# Minibinder edits against an RNA polymerase sigma factor

## The starting design

The starting design was an 86-residue, three-helix minibinder directed at an RNA polymerase sigma factor from Pseudomonadota.

Target sequence: MFTGDRARFSEWVRLHQSFLYRAAWALSGERSAAQDLVQETFALAWRARRQLRDGVAVQAWLYQILRREAMRVWRERQPWDAWDDAHCEGVAGGFNQVDLRIDLLNALQALNPLHREILVPFYLADMNYEQLALALDIPLGTVMSRLSRARRALRQLLEEEGS

Starting binder sequence: DKEENIMEFLALKILVKIILERLEERGKMSESKLRAFAKFVKSVERKVDEAFDAEYDRDEEGDETDIKAIVESMIQIFRYLLRRLR

Structure prediction before any mutation:
Amino acid sequence: MFTGDRARFSEWVRLHQSFLYRAAWALSGERSAAQDLVQETFALAWRARRQLRDGVAVQAWLYQILRREAMRVWRERQPWDAWDDAHCEGVAGGFNQVDLRIDLLNALQALNPLHREILVPFYLADMNYEQLALALDIPLGTVMSRLSRARRALRQLLEEEGS
Amino acid sequence: DKEENIMEFLALKILVKIILERLEERGKMSESKLRAFAKFVKSVERKVDEAFDAEYDRDEEGDETDIKAIVESMIQIFRYLLRRLR
Repeated sequence: MFTGDRARFSEWVRLHQSFLYRAAWALSGERSAAQDLVQETFALAWRARRQLRDGVAVQAWLYQILRREAMRVWRERQPWDAWDDAHCEGVAGGFNQVDLRIDLLNALQALNPLHREILVPFYLADMNYEQLALALDIPLGTVMSRLSRARRALRQLLEEEGS
Repeated sequence: DKEENIMEFLALKILVKIILERLEERGKMSESKLRAFAKFVKSVERKVDEAFDAEYDRDEEGDETDIKAIVESMIQIFRYLLRRLR
């Protein structure tokens, strides 16, 4: 019970902390924020550990907690409440304002965070659609369209501003 | 800094994979070339993942320069593929 929970949770940390740190850094764009996000993610996961019934989905479940924390922190930094994909998809300047060689993580930070949060687990963890649905807490039928829109936004950054 | 190079690689991996998918969709590159690029990305991905895991656990030594060379190669691939996309 308590002892078994702690041993299982320790295994989760060992298996997944490297992925969560890389994902957190890709989501936040900076090292110290990523460390804070991972620490908070594991603290929240410990509190919610009884919600998870099967270890098969652990990585996706941990990512769900991580991305919620990342989104909460991002929202708290914004000066306004309202936000939509159209407003953010046209990031000013695109790649022709950014030196691709020097600051590639900032290219990801130019995206709408809703796009970033699905691209990261799809490309970094090779999550399938069912895993993505769990990781993002969205219906399975929504995954394909969300992923398609996120890919398009990043392709627009790659192919030139104003496209 | 080795950690920065690893994170640059993660961004490049996403960008290169998206460009390769787009080139395939538009038929702008032969399937054999697409496979060659995909194989290269997968091979270096494994090396970078192993290097990051070792660095995170602090049990790695003596292999410190491979990540920078990998990132430089990925930058050149990214630039080439981007030109082909356009």

The structures here were computed, and every binding outcome was judged from those models rather than measured.

The binder's first helix ran from the target's Trp25 and Arg31, across Leu104, Leu108, Tyr123 and Leu124, to Leu154 and Leu158. Its second helix lay against the target's Tyr21 and Arg22, while its third helix and tail reached Leu100 and the stretch around Leu158. Each trial edited the best design so far, called the incumbent. Edited positions are always the binder's.

## The first helix and the chain ends

Trial 1 put leucine in place of Arg22 and serine in place of Glu72. Here the edits sharply lowered predicted binding, and the complex could not be modelled reliably. The binder's Arg22 had formed a salt bridge with the target's Glu159, despite lying against the like-charged Arg155, while Glu72 had no steady partner. Losing that bridge may have mattered, but neither edit was tried alone.

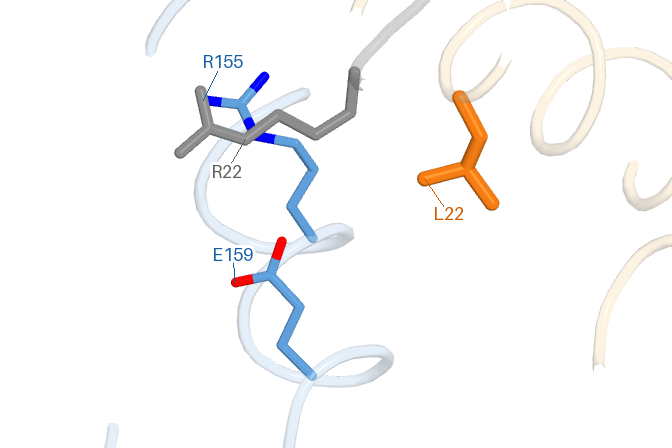
Leucine in place of binder Arg22, overlaid on the earlier pose near target Arg155 and Glu159, with the old side chain gray, the new one orange and target residues blue. These views use one predicted model apiece and draw its polar contacts as dashes; only those that persist from model to model count as bonds in the text.

Trial 2 put tyrosine in place of Asp1. What this produced was essentially unaltered predicted binding. Neither residue held a steady contact at this tip of the chain, although the binder's nearby Glu3 traded its salt bridge with the target's Arg31 for a hydrogen bond to that residue's backbone. The incumbent stayed.

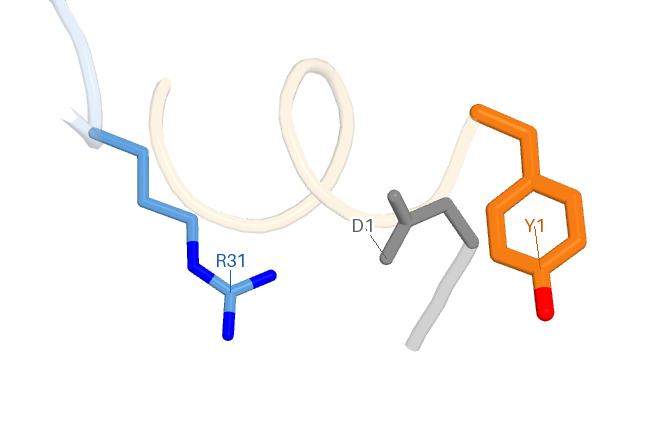
Tyrosine in place of binder Asp1, with target Arg31.

Trial 3 put methionine in place of Glu3, serine in place of Leu82 and leucine in place of Arg86. Predicted affinity declined steeply from the incumbent's. Met3 still touched the target's Trp25 and Arg31 but had no charge for a salt bridge. Ser82 lost contact with the target's Leu158, and Leu86 gave up a hydrogen bond to that residue's backbone and a salt bridge to Glu160. Any of these losses could have contributed.

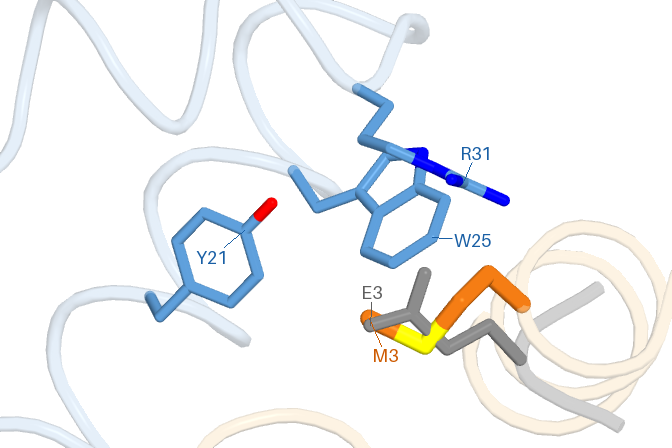
Methionine in place of binder Glu3, with target Tyr21, Trp25 and Arg31.

Trial 4 put aspartate in place of Glu3 and tyrosine in place of Met7. This variant was a stronger predicted binder and became the incumbent. Asp3 preserved the salt bridge to the target's Arg31. Where methionine had touched only the target's Trp25, Tyr7 also reached Gly29 and Leu105 and hydrogen-bonded to Gln109. A broad ring with a polar tip plausibly suited this mixed surface, though the edits were not separated.

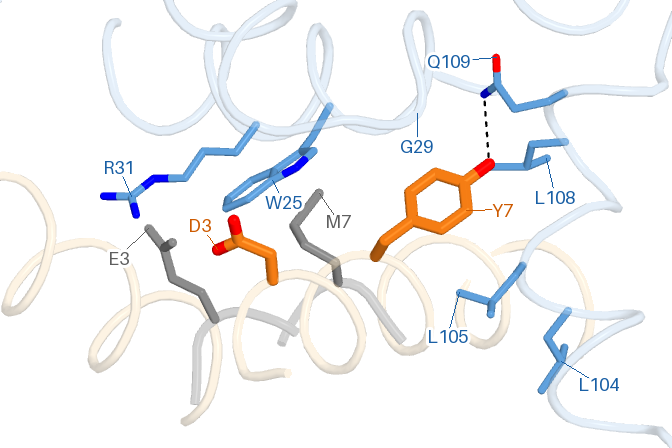
Tyrosine in place of binder Met7 and aspartate in place of Glu3, with target Trp25, Gly29, Arg31, Leu105 and Gln109.

Trial 5 put glutamate in place of Asp3, arginine in place of Glu72 and valine in place of Leu82. My read of the prediction was a large loss in affinity. Glu3 made the same contacts as aspartate, which pointed toward the other edits. In the incumbent, Glu72 had formed a salt bridge with the target's Arg101, which arginine could not do. Valine, like serine before it, failed to reach the target's Leu158.

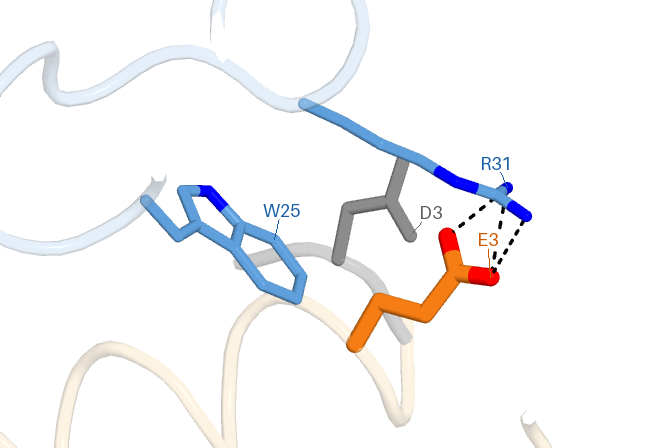
Glutamate in place of binder Asp3, with target Trp25 and Arg31.

Trial 6 put tyrosine in place of Leu12, phenylalanine in place of Ile18 and tryptophan in place of Arg86. Computationally, this binder compared very unfavorably with the incumbent and had no dependable pose. Leu12 had rested on the target's Leu104, and Ile18 among Tyr123, Leu154 and Arg155, while Arg86 had hydrogen-bonded to target backbone. The rings may have crowded these sites or removed needed polar contacts.

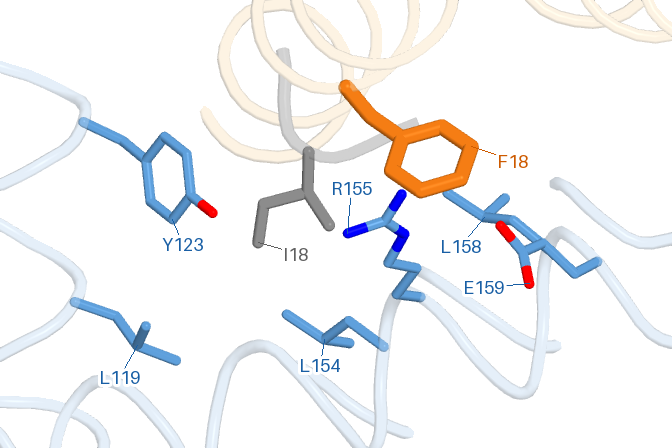
Phenylalanine in place of binder Ile18, with target Leu119, Tyr123, Leu154, Arg155 and Leu158.

## The second and third helices

Trial 7 put lysine in place of Glu4 and alanine in place of Tyr56. Here predicted binding held steady, and the incumbent stayed. Lys4 only grazed the target's Leu105, where glutamate had packed, and Ala56 lost both packing and a hydrogen bond with the target's Tyr21. Either those contacts were dispensable or new ones compensated, such as a salt bridge from the binder's Lys17 to the target's Asp126.

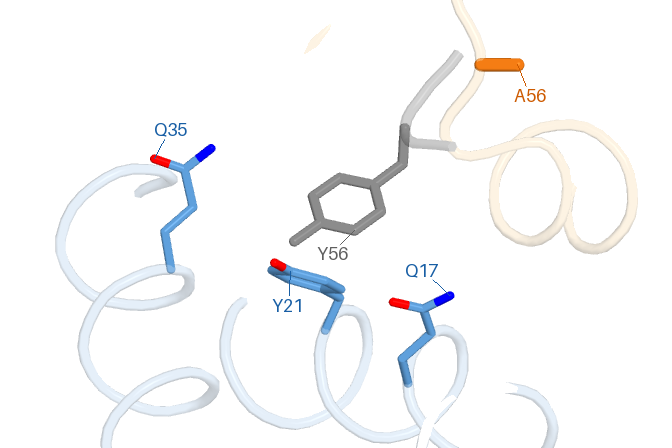
Alanine in place of binder Tyr56, with target Gln17, Tyr21 and Gln35.

Trial 8 put glutamine in place of both Asn5 and Glu45, and histidine in place of Phe78. The result was much weaker predicted binding, with no trustworthy placement. Asn5 and Glu45 had only brushed the target, whereas Phe78 had nestled among its Phe95, Leu100 and Leu158. A polar ring in that greasy patch was the likeliest, though unproven, cause.

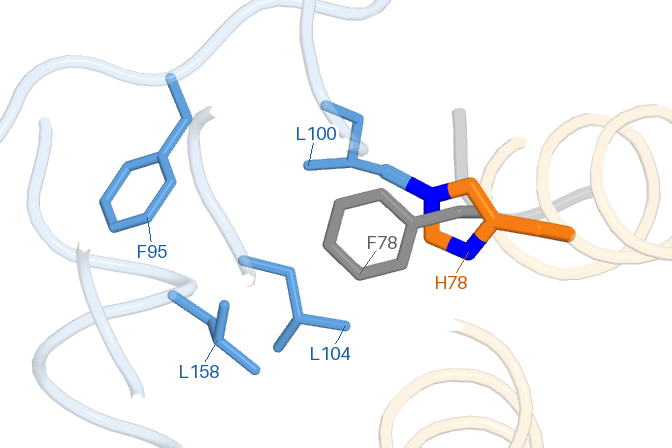
Histidine in place of binder Phe78, with target Phe95, Leu100, Leu104 and Leu158.

Trial 9 put phenylalanine in place of Val71 and glutamate in place of Gln76. Predicted affinity declined from the incumbent's. Val71 had lightly touched the target's Arg101, and neither new residue found a steady partner. Elsewhere, the binder's Tyr7 lost its hydrogen bond to the target's Gln109 and its Glu72 lost the bridge to Arg101, suggesting an indirect disturbance.

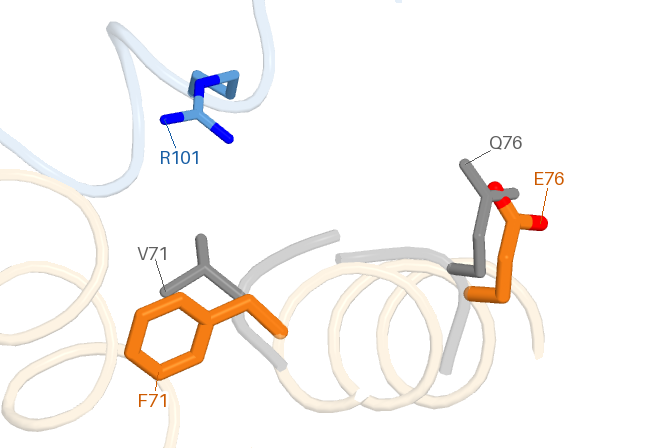
Phenylalanine in place of binder Val71 and glutamate in place of Gln76, with target Arg101.

Trial 10 put glutamate in place of Arg79. Set against the incumbent, the variant was an equivalent predicted binder and was not kept. Glu79 packed against the target's Leu100, which arginine had only skimmed. Neither formed a salt bridge with the target, which may explain why reversing the charge mattered so little.

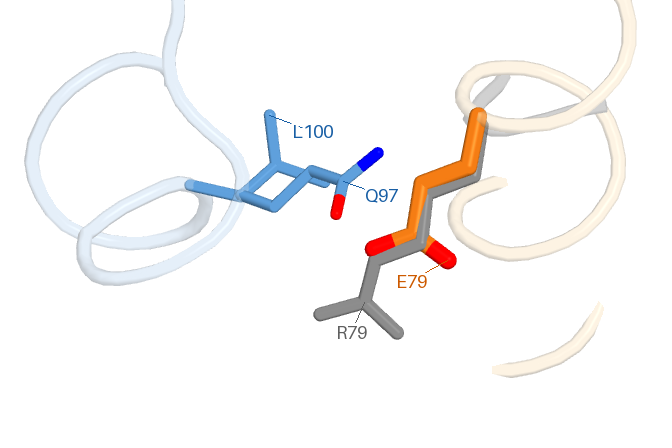
Glutamate in place of binder Arg79, with target Gln97 and Leu100.

Trial 11 put glutamate in place of Ala36 and, again, phenylalanine in place of Val71. My read of the model was a probable loss in affinity. Position 36 stayed clear of the target. Phe71 did pack on the target's Arg101 this time, but the binder's Ile75 lost contact with Leu104. Two declines sharing Phe71 suggested that bulk fitted poorly there, although it was never tested alone.

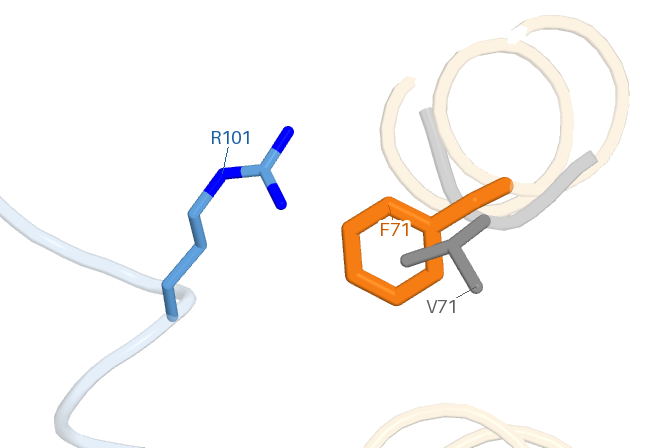
Phenylalanine in place of binder Val71, with target Arg101.

Trial 12 put isoleucine in place of Arg86. Computationally, this binder fared far worse than the incumbent and could not be placed with confidence. Arginine had hydrogen-bonded to the backbone of the target's Phe95, Leu158 and Glu160, which an isoleucine side chain cannot do. This lone edit suggested that the incumbent relied on a polar anchor at its tail, consistent with the trials that included leucine or tryptophan there.

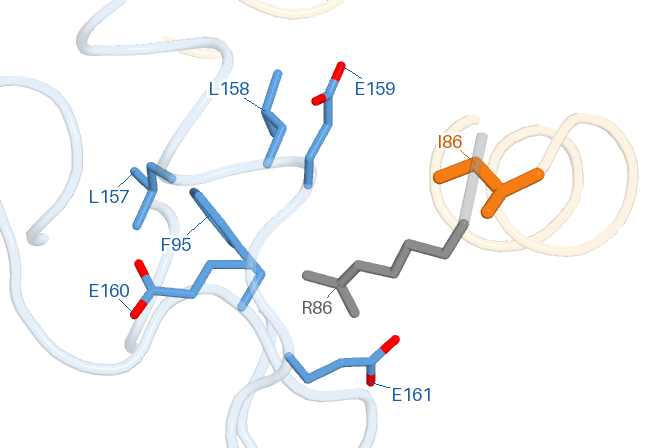
Isoleucine in place of binder Arg86, overlaid on the earlier pose near target Phe95, Leu158 and Glu160.

## The target's leucine surface and Tyr21 patch

Trial 13 put tyrosine in place of Leu15, leucine in place of Phe78 and threonine in place of Arg83. Here the edits raised predicted binding, and the variant became the incumbent. Tyr15 kept leucine's packing on the target's Leu154 and Leu158, left Phe95, and reached Ala107 and Leu108, adding hydrogen bonds to the backbone around Leu104 to Leu108. Leu78 only grazed the target's Leu104, and Thr83 lost a faint contact with Gln97. The tyrosine seemed the likeliest contributor, perhaps helped by room the smaller Leu78 left, but no variant isolated it.

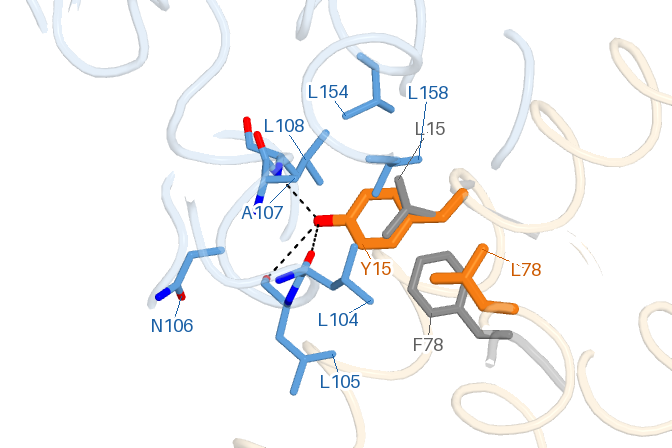
Tyrosine in place of binder Leu15 and leucine in place of Phe78, with target Leu104, Ala107, Leu108, Leu154 and Leu158.

Trial 14 put leucine in place of Glu8. What this produced was tighter predicted binding and a new incumbent. Glutamate had packed only on the target's Leu105, whereas Leu8 also covered Leu104 and Arg101. A nonpolar side chain probably suited those leucines better than a carboxylate did. The target's Arg101 also gained polar partners, a salt bridge from the binder's Glu4 and a hydrogen bond from its Asn5.

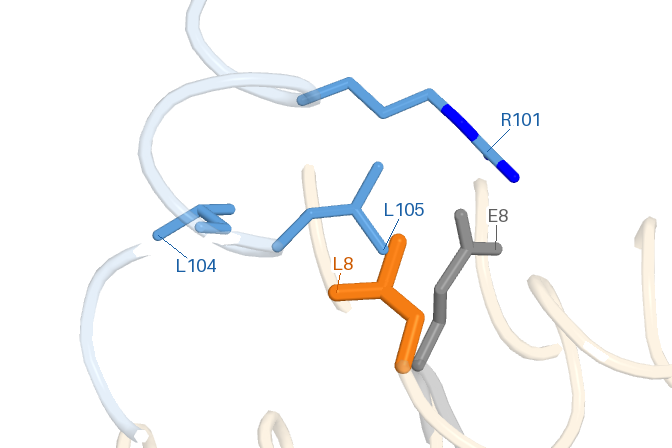
Leucine in place of binder Glu8, with target Arg101, Leu104 and Leu105.

Trial 15 put threonine in place of Phe52. Predicted affinity showed no real departure from the incumbent's, and the edit was not kept. Threonine touched the same target residues, Tyr21, Arg22 and Trp25, so the ring appeared unnecessary.

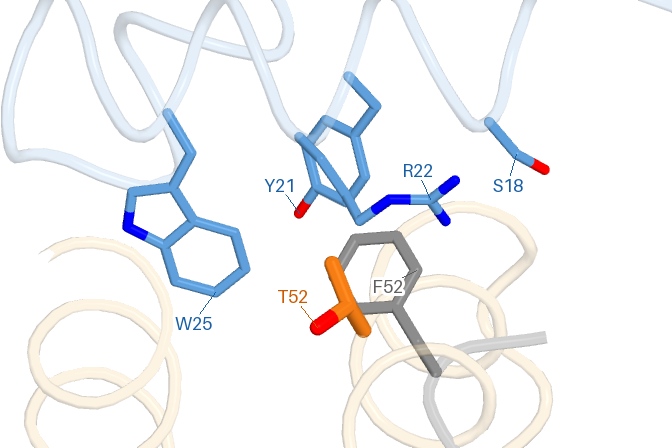
Threonine in place of binder Phe52, with target Ser18, Tyr21, Arg22 and Trp25.

## What the target wants

The best design came from trial 14 and carried Asp3, Tyr7, Leu8, Tyr15, Leu78 and Thr83. It had a confidently modelled interface and was predicted to bind far better than the start.

Final binder sequence: DKDENIYLFLALKIYVKIILERLEERGKMSESKLRAFAKFVKSVERKVDEAFDAEYDRDEEGDETDIKAIVESMIQILRYLLTRLR

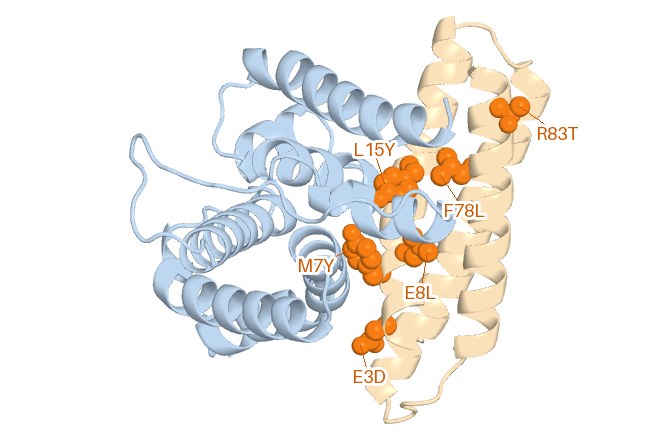
The final complex, with the target pale blue, the binder pale orange and side chains that differ from the start as orange spheres.

The predictions favored a first helix that covered the target's leucines and met the polar groups beside them. That meant leucine at binder position 8 against the target's Leu104 and Leu105, with tyrosines at 7 and 15 to pack while hydrogen-bonding to Gln109 and to the backbone of Leu104 and Leu108. The binder's Ile14 and Ile18 supplied nonpolar packing around the target's Tyr123. At the edges, acidic binder residues at 3, 21 and 49 paired with the target's Arg31, Arg151 and Arg22, respectively.

On the binder's third helix, the models favored a nonpolar residue at 78 and leucine at 82, long enough to reach the target's Leu158. Binder positions 1, 52, 56 and 79 tolerated the changes tried. The clearest thing to avoid was a hydrophobic replacement for the binder's Arg86, although it held no steady contact in the final model. On evidence from combined edits only, the predictions also disfavored rings at binder positions 12, 18 and 71, histidine at 78, shorter side chains at 82, and removing the binder's Arg22 or Glu72.